Scientist: The binder covers a surface of strands and loops, rich in acidic side chains with scattered leucines and prolines, on a DUF1488 domain-containing protein from Sphingomonadaceae.

The target is: MAADKLEIDNASILDNPNERQVEFSGEVDAEELQFAVQYDVLEALSGDAPEEDDAVEMFNRFSDEIAEAGLAALARNPDQPLIVISENDLE

The starting design, a 91-residue minibinder, is: SPDEARIREYLTILEERYAAAGNKTFKYARQQLEAYAKYRAKAGGSARFRAALEHKANVFSEFLNQLREELPGDRELYDEMQRFIDALYAQ

Predicted starting complex, target first:
Amino acid sequence: MAADKLEIDNASILDNPNERQVEFSGEVDAEELQFAVQYDVLEALSGDAPEEDDAVEMFNRFSDEIAEAGLAALARNPDQPLIVISENDLE
Amino acid sequence: SPDEARIREYLTILEERYAAAGNKTFKYARQQLEAYAKYRAKAGGSARFRAALEHKANVFSEFLNQLREELPGDRELYDEMQRFIDALYAQ
Repeated sequence: MAADKLEIDNASILDNPNERQVEFSGEVDAEELQFAVQYDVLEALSGDAPEEDDAVEMFNRFSDEIAEAGLAALARNPDQPLIVISENDLE
Repeated sequence: SPDEARIREYLTILEERYAAAGNKTFKYARQQLEAYAKYRAKAGGSARFRAALEHKANVFSEFLNQLREELPGDRELYDEMQRFIDALYAQ
């Protein structure tokens, strides 16, 4: 079942410019899971495409929205070793 | 771990040797190595854990490949770092 809350580990947040995503760990139902939020999601939330040094700052600005999208992405693909959050996981 | 220390040493040798280039990929490679090491230390046994650990090793390898393409000297150092990360993953 989908969890009630995704608790983002702020110390885990890493930019991956090669894959155009920000990777992070989060806890859902006492299980630590690995996530990535695509740059396209950051652009959809902020209105601007991330530049090389901006992606983590953008992540931090929109962390609540990313956590909600992370729960949606988890529900969509619960068994993936890396749960990738795409624009489809935004409301 | 001694293998992580070896990888850090080789990254330092390369970064110092090519310091004039100011290549930002060294930062990303170091950050990914530390994220890999932290995750591996959790010593999970599940298939999800193993797959996530493999993903982190692959991301590190992608940054090494980028460095190799951008700074093509010293191929033996890149090969040794790759060998050490493969050995760490197999543990």

Colleague: Its helices 2 and 3 form the interface. All structures and outcomes here are computed, and none is measured.

Scientist: What does the binder mutation Lys42Ile do in helix 2?

Colleague: Predicted affinity is far lower. Lys42 forms a salt bridge with target Glu32, which isoleucine cannot do. That may be the cause, but the variant cannot be placed reliably on the target.

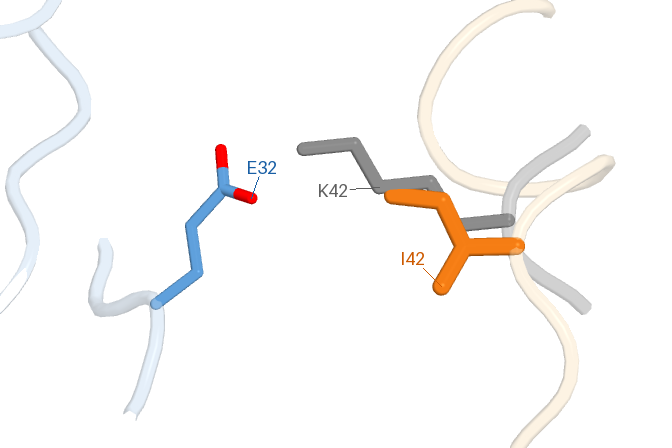
Lys42Ile near target Glu32, with the old side chain gray, the new one orange and target residues blue. In every panel, a dashed line is a polar contact in that particular model; only those that persist from model to model count as bonds in the text.

Scientist: And Ala52Tyr, in helix 3?

Colleague: It ranks far lower than the start. Alanine just grazes target Gln34 and Pro81. A bulky ring may not fit there, though no dependable model shows this.

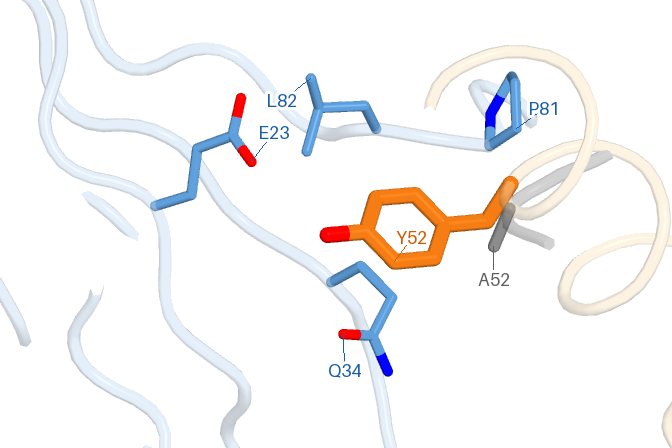
Ala52Tyr with target Glu23, Gln34, Pro81 and Leu82.

Scientist: What about Tyr39Phe, in helix 2?

Colleague: Predicted affinity increases, making this the best design so far. The ring still rests against target Gln34 and now also meets target Glu32, perhaps settling better without its hydroxyl. Elsewhere, binder Gln32 gains a hydrogen bond to target Glu23.

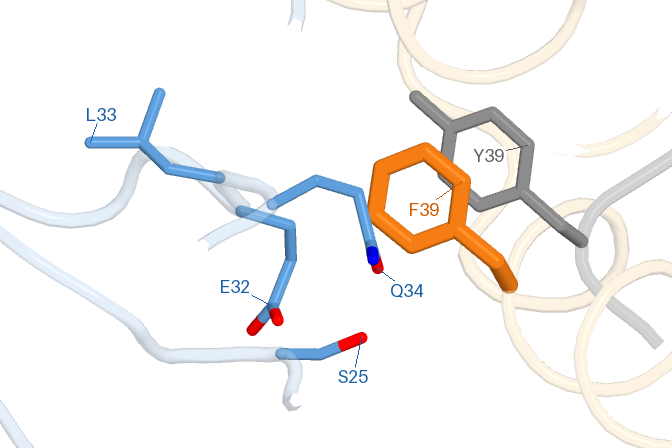
Tyr39Phe with target Ser25, Glu32, Leu33 and Gln34.

Scientist: Keeping Phe39, what follows from Gln32Asn in the same helix?

Colleague: This is expected to be a weaker binder. Asparagine is one carbon shorter and apparently cannot reach target Glu23. The hydrogen bond disappears, leaving faint contact with target Leu14.

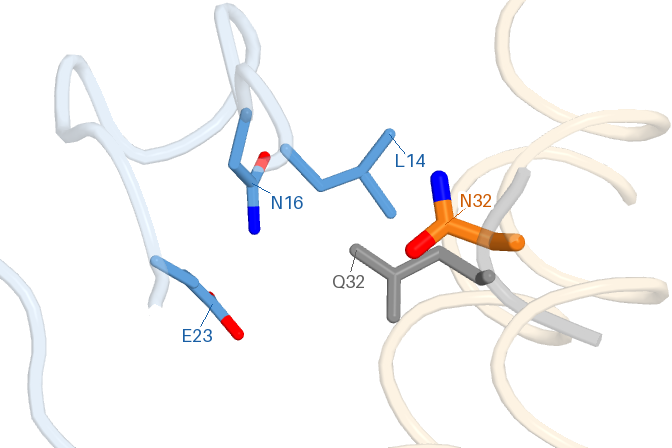
Gln32Asn with target Leu14, Asn16 and Glu23.

Scientist: How does Phe39Leu/Gln66Arg fare?

Colleague: Predicted affinity decreases sharply. Leucine hardly reaches target Gln34, while arginine in helix 3 preserves glutamine's hydrogen bond to target Asn18. Losing the flat ring is a plausible cause, but the two effects cannot be separated.

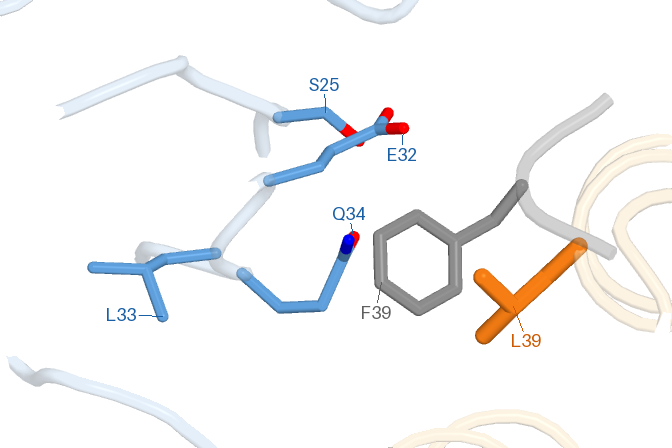
Phe39Leu with target Ser25, Glu32, Leu33 and Gln34.

Scientist: And Gln31Met, in helix 2?

Colleague: It ranks far lower. Methionine lies against target Leu14, which glutamine only skims, but the binder loses its hydrogen bond to target Glu23 and a salt bridge to target Asp9. The local hydrophobic gain may come at the expense of fit elsewhere.

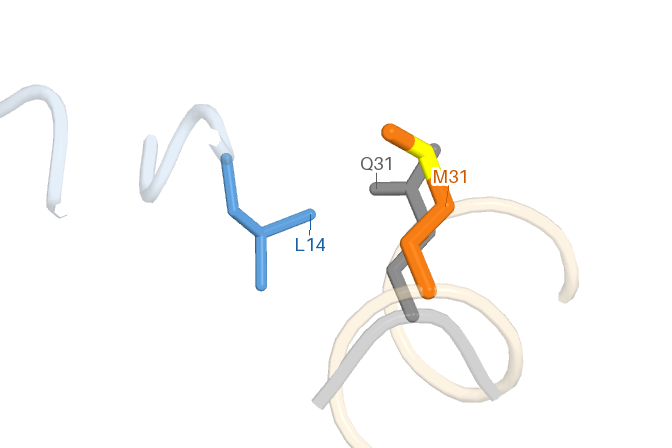
Gln31Met beside target Leu14.

Scientist: What about Ala52Val/Gln66Ser, both in helix 3?

Colleague: The pair is predicted to destabilize the complex greatly, and no trustworthy arrangement emerges. Valine, like tyrosine, might crowd target Gln34, and serine might fall short of target Asn18. Either could contribute.

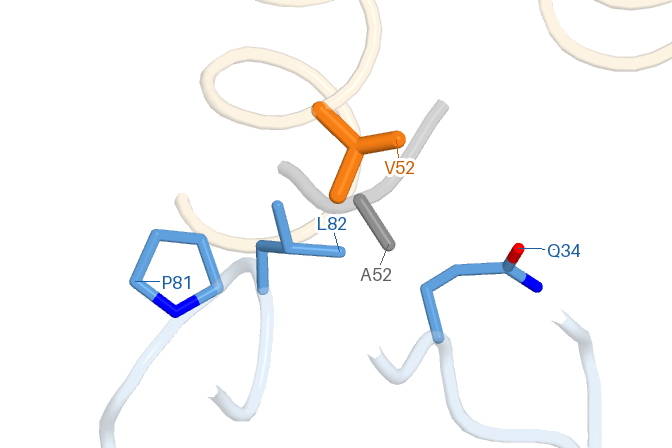
Ala52Val with target Gln34, Pro81 and Leu82.

Scientist: What happens with Gln32His/Glu62Ser?

Colleague: Predicted affinity is higher, so both join Phe39 in the best design so far. Histidine trades the bond to target Glu23 for contact with target Leu14 and a hydrogen bond to the backbone of target Asp15. In helix 3, serine removes a negative charge near target Glu19 and hydrogen-bonds to target Asn18. Closer packing and reduced repulsion may both help.

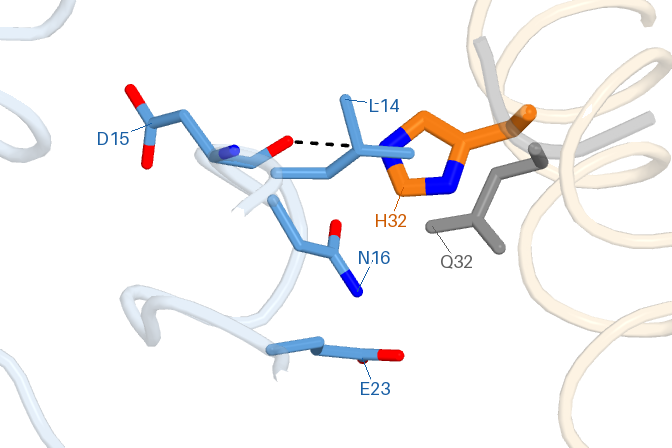
Gln32His with target Leu14, Asp15, Asn16 and Glu23.

Scientist: From there, how does Tyr28Val/Phe63Gln do?

Colleague: It is expected to be a much weaker binder. Tyr28 in helix 2 leans on target Pro17, and Phe63 in helix 3 covers target Asn16, Pro17 and Asn18. Their replacements make only glancing contact. Aromatic faces suit proline rings, so uncovering this patch probably hurts.

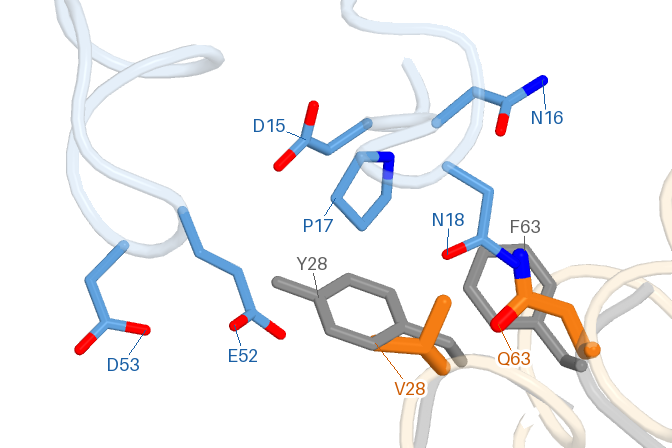
Tyr28Val/Phe63Gln with target residues including Asn16, Pro17 and Asn18.

Scientist: And Leu33Ile, in the binder's helix 2?

Colleague: Predicted affinity is essentially unchanged, and leucine stays. Neither side chain makes lasting contact with the target, which may explain the indifference.

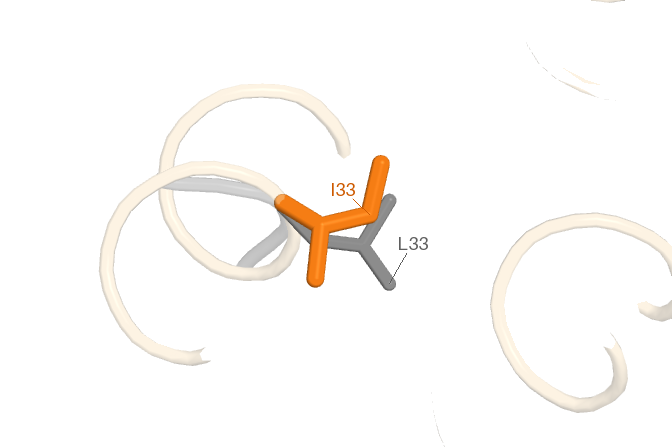
Leu33Ile, with no target residue close enough to draw.

Scientist: What does Lys24Tyr/Phe39Val do to that helix?

Colleague: The variant ranks lower. Lys24 forms salt bridges with target Glu52 and Asp53, whereas tyrosine finds no stable partner. Valine scarcely reaches target Gln34. Charge pairing and packing diminish together, so neither alone can be blamed.

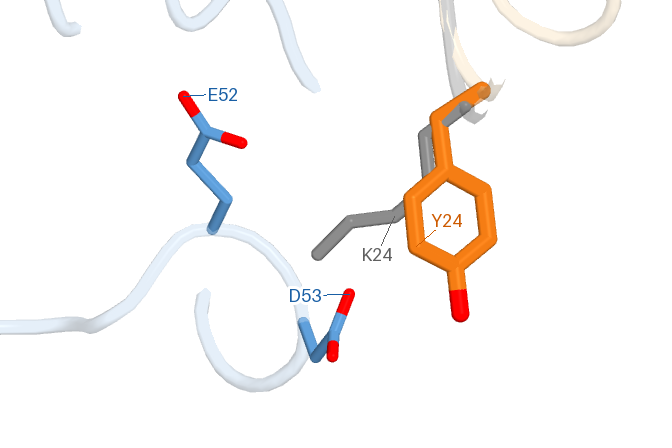
Lys24Tyr with target Glu52 and Asp53.

Scientist: How about Val59Leu, in helix 3?

Colleague: Predicted affinity decreases steeply. Valine lightly brushes target Asn16 and Glu23. Leucine presses against that glutamate, while binder His55 loses its packing there, suggesting that the larger side chain displaces a useful neighbour.

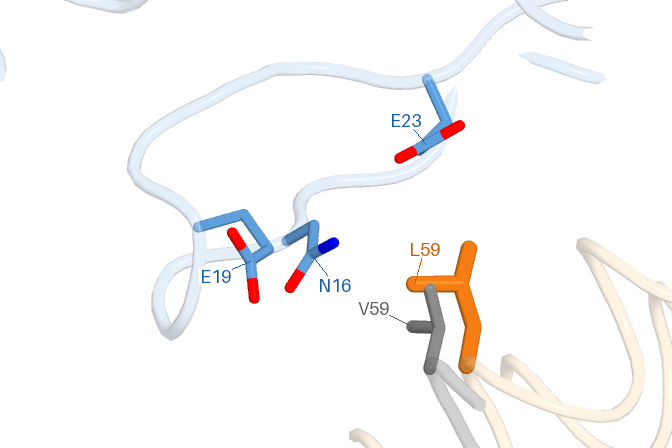
Val59Leu with target Asn16, Glu19 and Glu23.

Scientist: And Lys24His/Phe63Asp?

Colleague: This is predicted to destabilize the complex. Histidine touches and hydrogen-bonds to target Glu52 but lacks lysine's salt bridges. Aspartate hydrogen-bonds to target Asn18 but gives up the ring's packing around target Pro17. The new bonds seem insufficient compensation.

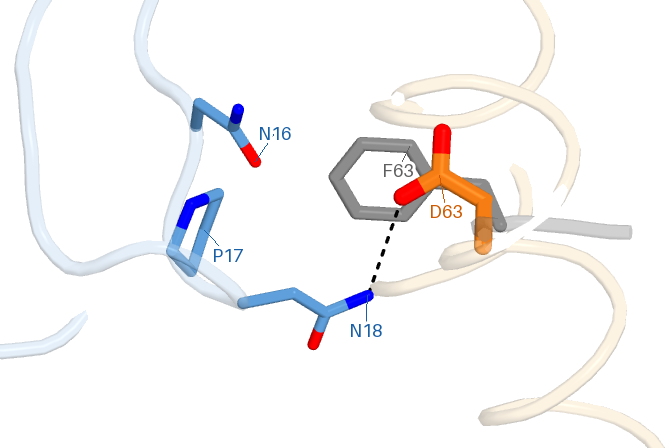
Phe63Asp with target Asn16, Pro17 and Asn18.

Scientist: What about Leu71Glu, in a binder loop?

Colleague: It ranks higher and is carried into the best design so far. Neither residue has a persistent target contact, so the contacts do not explain the gain.

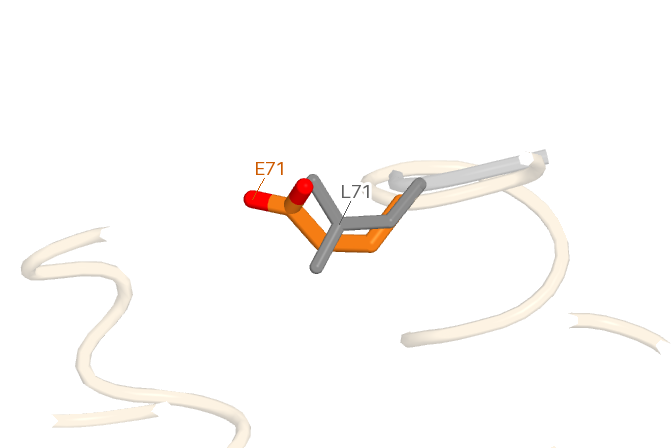
Leu71Glu, with no target residue near enough to show.

Scientist: On that background, what does Lys24His/Lys56Tyr do?

Colleague: Predicted affinity is much lower. Histidine, usually neutral, again hydrogen-bonds to target Glu52 in place of the salt bridges. Tyrosine in helix 3 keeps lysine's hydrogen bond to target Gln34, but bonds from binder His32 to target Asp15 and binder Ser62 to target Asn18 vanish. Removing two positive charges facing an acidic surface may also be costly.

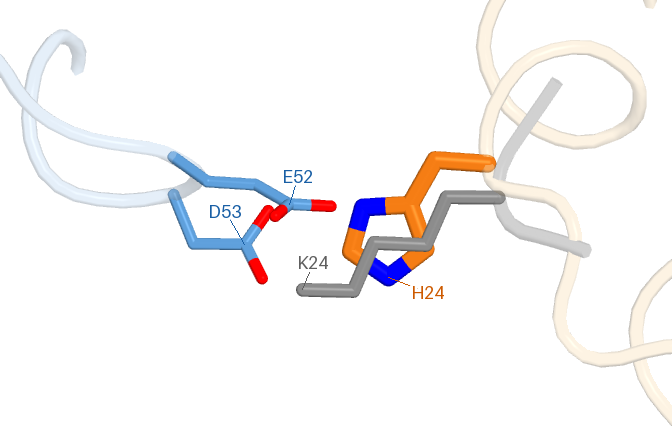
Lys24His with target Glu52 and Asp53.

Scientist: And Tyr10Leu, in helix 1?

Colleague: It ranks about the same, and tyrosine stays. Neither residue engages the target consistently.

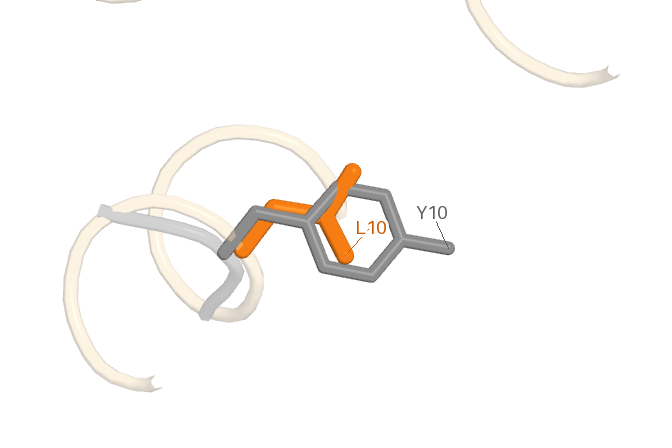
Tyr10Leu, with no target residue within drawing range.

Scientist: Which design is best overall?

Colleague: The one carrying Gln32His/Tyr39Phe/Glu62Ser/Leu71Glu. Its predicted affinity is far higher than the start's, and its interface is modelled with confidence.

Its sequence is: SPDEARIREYLTILEERYAAAGNKTFKYARQHLEAYAKFRAKAGGSARFRAALEHKANVFSSFLNQLREEEPGDRELYDEMQRFIDALYAQ

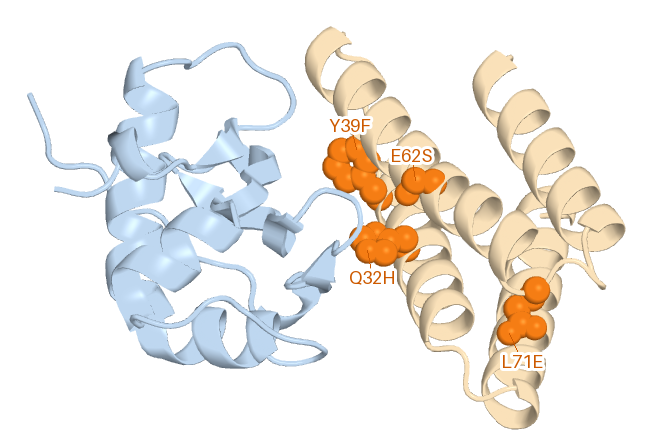
The whole final complex, with the target pale blue, the binder pale orange and side chains that differ from the start as orange spheres.

Scientist: So what does this target want from a binder?

Colleague: The predictions favor positive charges facing its acids: binder Lys24 at target Glu52 and Asp53, and binder Lys42 at target Glu32. They favor aromatic rings, with binder Tyr28 and Phe63 around target Pro17, and binder Phe39 against target Gln34. As a pair, binder His32 and Ser62 suit the target stretch from Leu14 to Asn18, offering hydrogen bonds without negative charge.

Along helix 3, binder Lys56 and Gln66 hydrogen-bond to target Gln34 and Asn18 respectively. Binder Arg48 and His55 contact the target loop from Pro78 to Leu82, though no variant tests them. Away from the interface, glutamate is favored at binder position 71 for unclear reasons.

The predictions argue against enlarging binder Ala52 or Val59, placing methionine at 31 or asparagine at 32, and stripping out interface rings or lysines, although much of that last evidence comes from paired mutations. An added contact can leave a design worse off when others are lost along with it.